# Fitting an antibody to the helical face of a TetR-type protein

The site on this HTH TetR-type domain-containing protein from Vibrio poses a problem of mixed chemistry. Small hydrophobic side chains lie among amides, acids and arginines, mostly on helices, so an antibody Fv must cover nonpolar surface while satisfying charges of both signs. All structures and binding effects described here are computational predictions, not measurements.

Target sequence: MARISAVEKERKKRIYDAVIFNIFINEGWEYITYERLSTELDVRKSTLQGYYPTRAHFSTALQDKVLPLMIEKLNFANKDAFIDSWQQALMEKRFLMVIRMFIGSALSPETSNGTRQSLNHLQREMQRTMSQEEADSAIRAVMGDSMVFIINQ

Starting antibody: VH: QVQLQESGPGLVKPSQTLSLSCTVSGGSITSGGDPWSWIRQYPGKGLEWIGYILVGGVTEYNPSLKSRITISQHTSENQFSLKLNSVTVADTAVYYCARSVGRPRGRGGLDIWGQGTMVTVSS VL: QSVLTQPPSASGSPGQSVTISCTGTSSDVRRINRISWYQHHPGKAPKLIISEVSKRPSGVPDRFSGSKSGNTASLTVSGLQAEDEAEYYCSSRLKFATYVFGGGTKLTVL

The two are predicted to dock like this:
């Protein structure tokens, strides 16, 4: 096969990323597989592995699209408001799907840069209205809340 | 609940650019990750898929029309648009906007359509 | 280019069954598994009535059914009613959100 241009390769990656996002937001993280994408996009799994070497790399398709949607559900006025808004947001299917993906990435032996960058971005938004200590404490609380909520599903 | 409405001129002269808009109500063009499409129907003939746009402005076009098409999104107005350059009488058609919604086991078809807008190309 | 061939017309009397065929060129047999059917009354929006060969969206009457055999998909309209008089299009999904349509079949209810 003839070598594709860097521009065309980037265009294809943008399409693949958008399809991954579409599957994620409508069905969830567990439905994003090489087999599913191969079928949806009519491309070989080996081609997809050239863009996403491992399943964990699929999360890079989501980081810029998902975090802004989550942030709009959260109240950053203070620590208590943040925790309360997070607890309320867990009852929304889309928010819960993102939290499951975030936790799943954190449990992977190779935590992605996207997951780390998303956490850093969240911390920066929180520290606009609360101290670093308050933000750290709130994050621990909502991660605990999230795990308990997920277990009780 | 989600509704689509096409708008644009009904008459366009040959060699000009056809411009259409699709307004989405009851939903957001970006938050669901759905593809938003343009389709046309020739007088007395079948339907032709023109192209789609996805979140982030990613597009895919029918290869037969690709050199003349631009599809754009206008997120502040919750709209997406079609421009078709250098029209001829052969571009006379009813133009539809539509959405495809994903399902757990694959894609459904085009599940929500606008009412269509007739565009006539004549001198 | 992929071609989906439909008969240009079909007819039946009220209460009868009519079957409309959609035959693809055989370059990619997976495309028959991705056939959808649309009902189109003039002046109205097309309506998706069958997806993935045989799946009926919510709200579509069960007298509409789809099947396939070889490289041909079929739409069957049973218990024919006057309101079923419309144009029917098959469509194949080539890849993500990319479609080709058949030429359409005008169904007349006698």
């Amino acid at each position: 096969m003839a070598r594709i241009s860097a521009v065309e390769k980037e265009r294809k990656k943008r399409i693949y990323d958008a399809v991954i996002f579409n599957i994620f937001i409508n069905e969830g993280w567990e439905y994003i597989t090489y087999e599913r994408l191969s079928t949806e996009l009519d491309v070989r799994k080996s081609t997809l592995q050239g863009y996403y070497p491992t399943r964990a790399h699929f999360s890079t398709a989501l980081q810029d699209k998902v975090l802004p949607l989550m942030i709009e559900k959260l109240n950053f006025a203070n620590k208590d408001a943040f925790i309360d808004s997070w607890q309320q947001a867990l009852m929304e299917k889309r928010f819960l799907m993102v939290i499951r993906m975030f936790i799943g990435s954190a449990l992977s032996p190779e935590t992605s840069n996207g997951t780390r960058q998303s956490l850093n971005h969240l911390q920066r938004e929180m520290q606009r209205t609360m101290s670093q200590e308050e933000a750290d404490s709130a994050i621990r609380a909502v991660m605990g809340d999230s795990m308990v909520f997920i277990i009780n599903q | 609940q989600v509704q689509l409405q096409e708008s644009g001129p009904g008459l366009v002269k040959p060699s000009q650019t056809l411009s259409l808009s699709c307004t989405v109500s009851g939903g957001s063009i970006t938050s669901g990750g759905d593809p938003w499409s343009w389709i046309r129907q020739y007088p007395g003939k079948g339907l032709e898929w023109i192209g789609y746009i996805l979140v982030g402005g990613v597009t895919e076009y029918n290869p037969s029309l690709k050199s003349r098409i631009t599809i754009s999104q206008h997120t502040s107005e919750n709209q997406f648009s079609l421009k078709l350059n250098s029209v001829t009488v052969a571009d006379t058609a009813v133009y539809y906007c539509a959405r495809s919604v994903g399902r757990p086991r694959g894609r459904g078809g085009l599940d929500i359509w606008g009412q269509g807008t007739m565009v006539t190309v004549s001198s | 280019q992929s071609v989906l061939t439909q008969p240009p017309s079909a007819s039946g009397s009220p209460g009868q069954s009519v079957t409309i065929s959609c035959t693809g060129t055989s370059s990619d047999v997976r495309r028959i598994n991705r056939i959808s059917w649309y009902q189109h009354h003039p002046g109205k929006a097309p309506k998706l009535i069958i997806s993935e060969v045989s799946k009926r969206p919510s709200g579509v009457p069960d007298r509409f059914s789809g099947s396939k055999s070889g490289n041909t998909a079929s739409l069957t309209v049973s218990g024919l009613q006057a309101e079923d008089e419309a144009e029917y299009y098959c469509s194949s999904r080539l890849k993500f959100a990319t479609y080709v349509f058949g030429g359409g079949t005008k169904l007349t209810v006698l």

Numbering is sequential along each chain, and antibody residues are labelled heavy or light. Each step is compared with the reference, the best design up to that point.

## The heavy-chain loops

Heavy Y52W + E60W is predicted to weaken binding severely. In the starting design, heavy Y52 grazes target I15 and heavy E60 forms a salt bridge with target R11. The variant has no reliable pose, so its contacts are unknown, though lost charge pairing and the bulk of two indoles are both plausible causes.

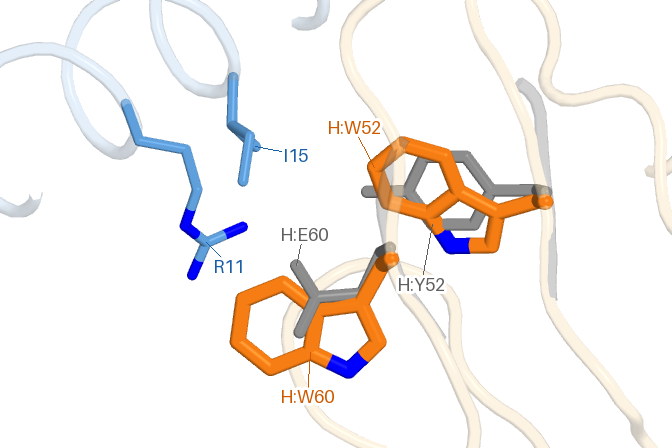
Heavy Y52W + E60W laid onto the earlier pose near target R11 and I15, with old side chains gray, new ones orange and target residues blue. Throughout, dashed lines are the polar contacts of just the one model drawn; the description keeps to bonds found in a majority of the models.

With heavy S31Y, predicted affinity falls. The serine's backbone hydrogen-bonds to target R94, whereas the tyrosine rests against target L69 without that bond. The hydrophobic contact appears to be a poor exchange.

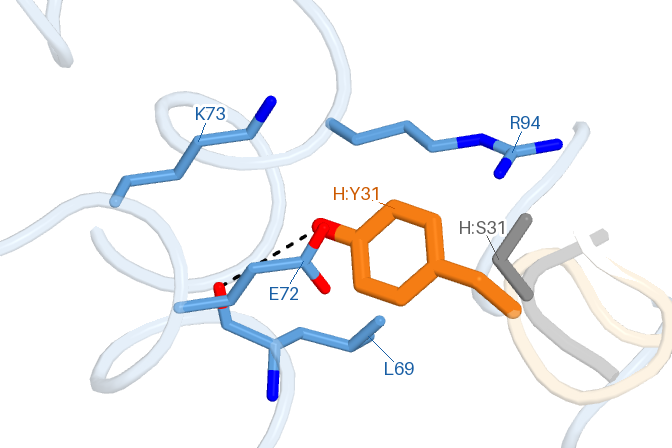
Heavy S31Y with target L69, E72, K73 and R94.

Heavy G33L brings a large predicted loss. The glycine's backbone hydrogen-bonds to target N22, and with leucine no dependable pose emerges. So close an approach may leave no room for a side chain.

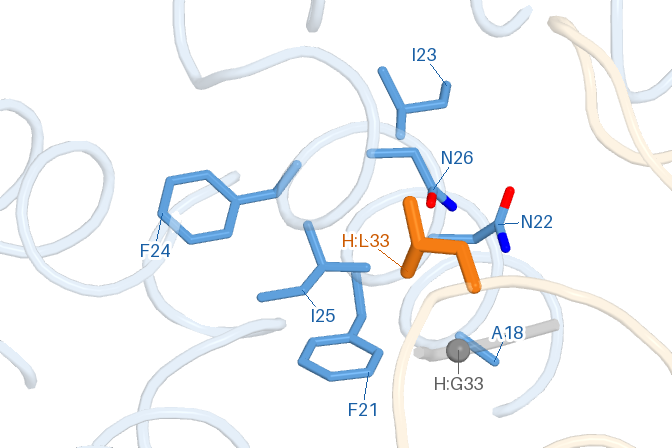
Heavy G33L laid onto the earlier pose, beside target A18 and the stretch from F21 to N26.

Heavy G32N + P104R is predicted to strengthen binding and becomes the reference. Heavy N32 keeps the glycine's backbone bond to target N26, adds another to target N22 and hydrogen-bonds to target R94. In CDR-H3, heavy R104 lies against target E27, which proline only brushed, and elsewhere the heavy T59 backbone gains a bond to target R11. An amide suits these polar partners and an arginine suits the acid, but their contributions cannot be separated.

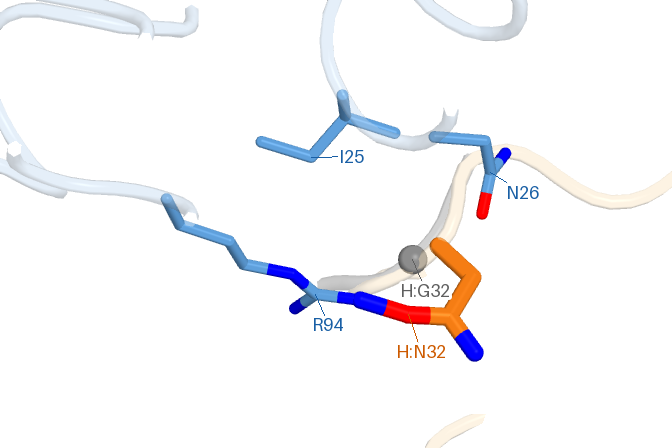
Heavy G32N with target I25, N26 and R94.

Heavy L54I is predicted to be tolerated, without improving on the reference. Both isomers pack against target A18, whose methyl group seems indifferent to where its partner branches.

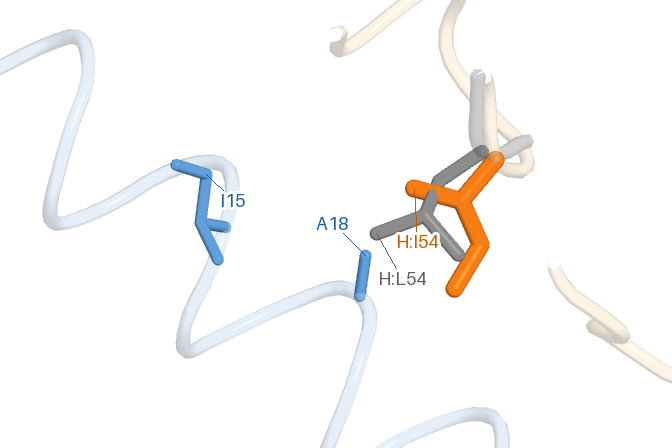
Heavy L54I with target I15 and A18.

## The light chain and CDR-H3

Light R30K leaves predicted affinity essentially unchanged and is not kept. The arginine, initially salt-bridged to target D42, only skims it in this reference, and lysine makes no persistent contact. There is apparently little to lose.

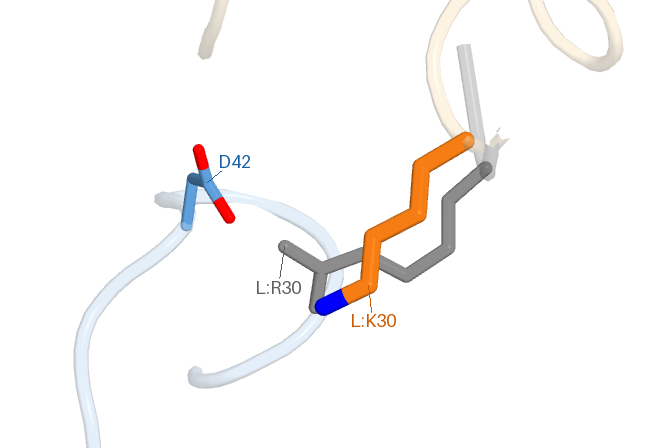
Light R30K with target D42.

The combination heavy R104P + light L94Y is predicted to be damaging. Restoring proline removes the packing on target E27, while light Y94 remains as marginal to target D42 as leucine was. The heavy S31 bond to target R94 and heavy V55 packing on target F21 also disappear. This is consistent with a useful role for heavy R104, although the tyrosine may share responsibility.

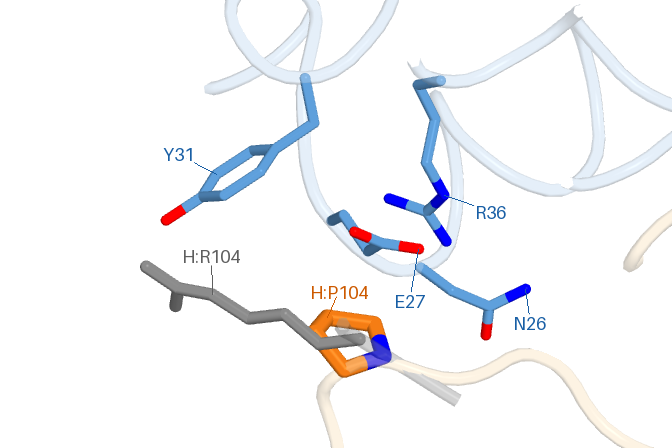
Heavy R104P with target N26, E27, Y31 and R36.

Heavy G102I yields a predicted gain and is carried forward. Like the glycine, isoleucine only grazes target N22 and E27, now brushing target R36 and E40 too. The firmer additions lie elsewhere: heavy D34 hydrogen-bonds to target N22, and heavy R103 bonds to and packs against target N26, although the heavy T59 bond is lost. A β-branched residue may restrict the loop in a way that positions its neighbours.

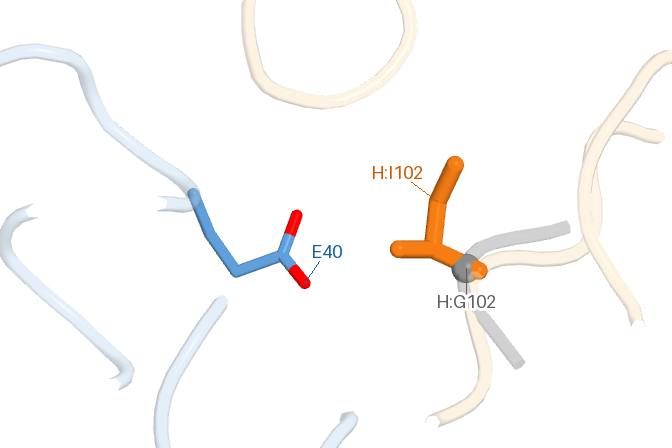
Heavy G102I with target E40.

## CDR-H2 and the flanking contacts

Predicted affinity holds steady with heavy G57Q, so the reference stands. Glutamine engages target R14 no more than glycine does. New packing of heavy V55 on target K65 and heavy V58 on target A18 brings no evident benefit.

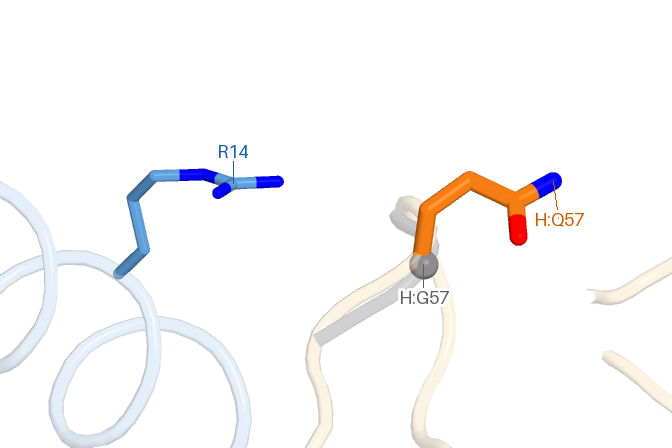
Heavy G57Q with target R14.

Together, heavy L54I + light R30K are predicted to be neutral and are not adopted. Packing on target A18 persists, while the light R30 salt bridge to target D42, present again in this reference, is lost along with the heavy S31 bond to target R94. Neither link seems essential here.

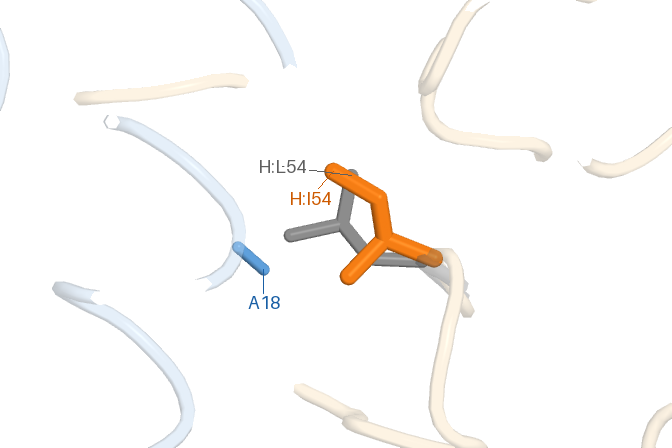
Heavy L54I with target A18.

## The hydrophobic patch and its charged borders

Predicted affinity rises with heavy R107E + light F96Y, which becomes the reference. Heavy R107 has by now lost its initial salt bridge to target E40, and glutamate likewise finds no stable partner. Light Y96 retains the phenylalanine's packing on target V19 and backbone-to-backbone bond with target E40, but leans on target L41 in place of N22, a more hydrophobic partner for a ring. Heavy L54 gains packing on target I15, heavy R103 gains packing on target E27, and the heavy T59 bond returns. Either change could be responsible.

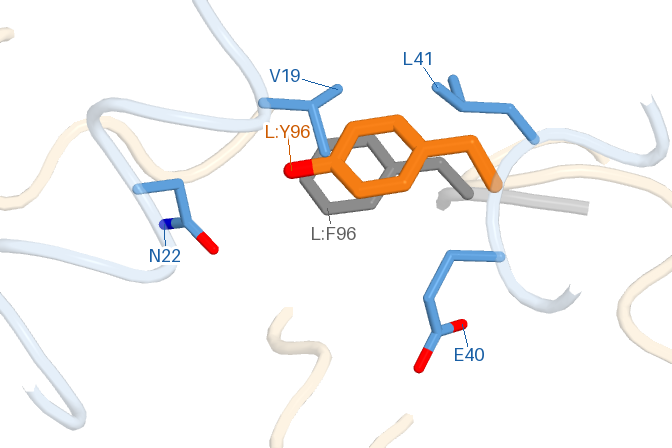
Light F96Y with target V19, N22, E40 and L41.

Heavy Y52Q + E60K is predicted to be severely damaging. Glutamine loses the faint contact with target I15, and lysine settles against that residue instead of bridging to target R11. Heavy R103 also leaves target E27. Placing a cation where an acid paired with arginine is a likely cause, though it is not isolated.

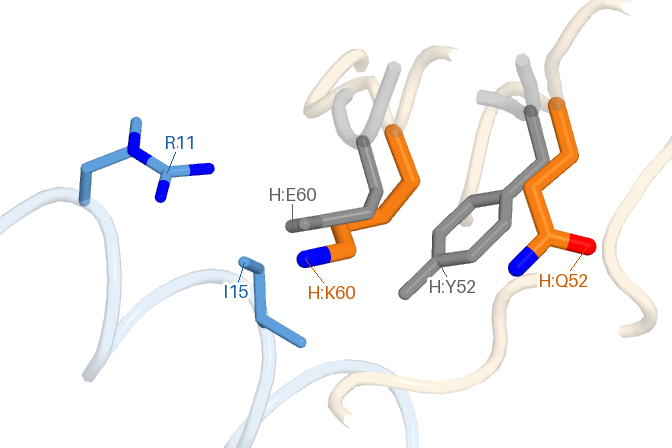
Heavy Y52Q + E60K with target R11 and I15.

For heavy E60R + light R93Y, predicted affinity falls steeply. Two salt bridges vanish: heavy R60 lies on target I15 rather than pairing with R11, and light Y93 has no lasting contact where arginine paired with target E40. Also lost are heavy L54 packing on target I15, heavy R103 packing on target E27 and a light R34 bond to the target T39 backbone. Every replacement of heavy E60 thus accompanies a large predicted loss, always alongside a second change.

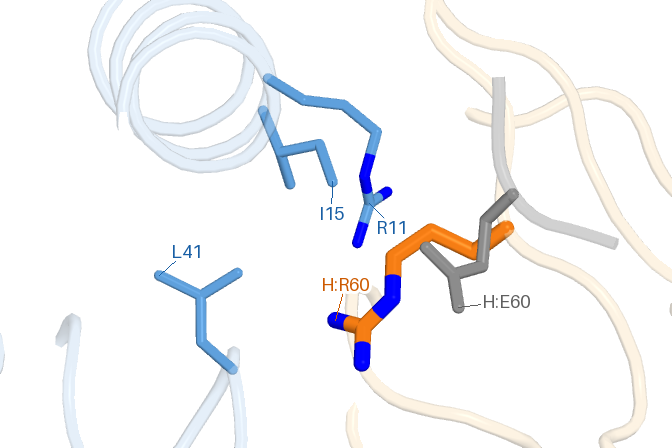
Heavy E60R with target R11, I15 and L41.

Heavy V55I makes no appreciable difference to predicted binding and is set aside. Isoleucine keeps the valine's packing on target A18 and K65 and also reaches target F21. The extra carbon appears to fit without being needed.

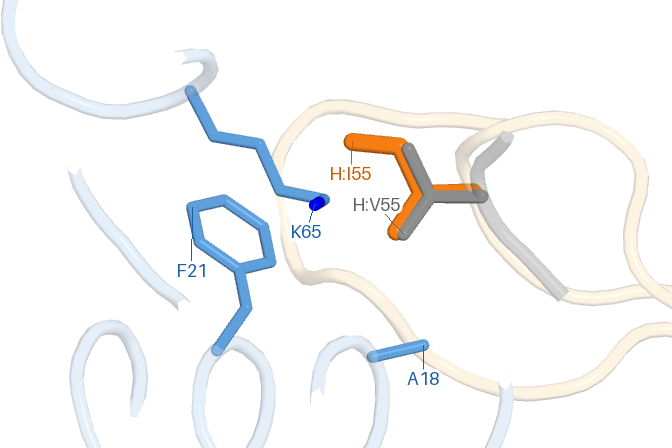
Heavy V55I with target A18, F21 and K65.

Light R30L is predicted to be tolerated, leaving the reference in place. Leucine gives up the salt bridge to target D42 and makes no regular contact, while light Y96 gains packing on target E40. As with lysine, the bridge seems dispensable, perhaps because water competes for both charges.

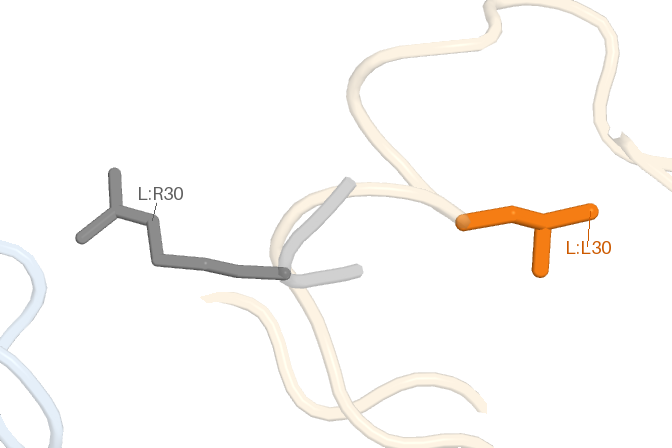
Light R30L, with the old binder laid onto the new pose and no target residue close enough to draw.

Heavy G33R + light K95Q is predicted to weaken binding greatly. Heavy R33 packs against target F21 and K65 but lacks the glycine's backbone bond to target N22. Light Q95, like lysine, merely brushes target E40, L41 and D42. Light R93 gains a bond to the target E40 backbone, but heavy N32 loses its bond to target N26, and heavy V55 and R103 lose packing on target A18 and E27, respectively. Given the leucine result, a large side chain at heavy position 33 is the likelier cause.

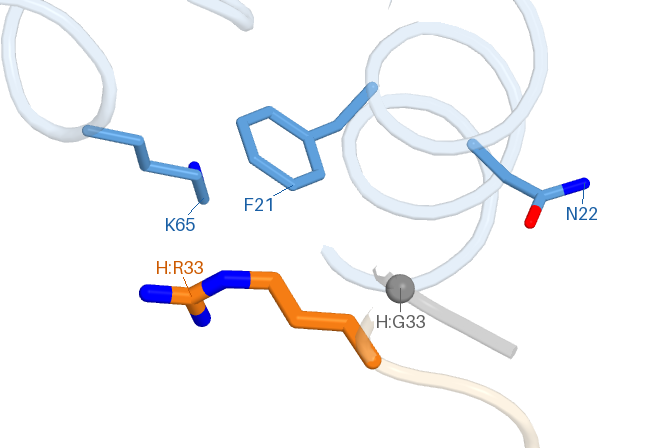
Heavy G33R with target F21, N22 and K65.

## The assembled interface

The best design carries heavy G32N + G102I + P104R + R107E and light F96Y. Its predicted binding is far stronger than that of the starting antibody, and its interface is modelled with moderate confidence.

Final antibody: VH: QVQLQESGPGLVKPSQTLSLSCTVSGGSITSNGDPWSWIRQYPGKGLEWIGYILVGGVTEYNPSLKSRITISQHTSENQFSLKLNSVTVADTAVYYCARSVIRRRGEGGLDIWGQGTMVTVSS VL: QSVLTQPPSASGSPGQSVTISCTGTSSDVRRINRISWYQHHPGKAPKLIISEVSKRPSGVPDRFSGSKSGNTASLTVSGLQAEDEAEYYCSSRLKYATYVFGGGTKLTVL

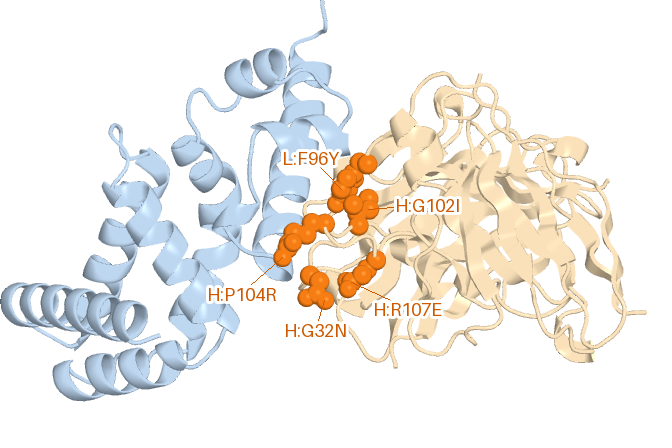
The final complex, with the target pale blue, the binder pale orange and side chains that differ from the start as orange spheres.

The predictions favor an acid at heavy 60 facing target R11 and an arginine at light 93 facing target E40, although neither is tested alone. They favor glycine at heavy 33, flanked by polar N32 and D34, to hydrogen-bond with target N22, N26 and R94. In CDR-H3 they favor isoleucine at heavy 102, followed by arginines that cover target N26, E27 and Y31.

The hydrophobic surface of target I15, A18 and V19 is served by aliphatic residues at heavy 54, 55 and 58 and an aromatic ring at light 96. Heavy 57 and light 30 appear permissive. The predictions argue against bulky side chains at heavy 33, tyrosine at heavy 31, and combinations that remove the acid from heavy 60.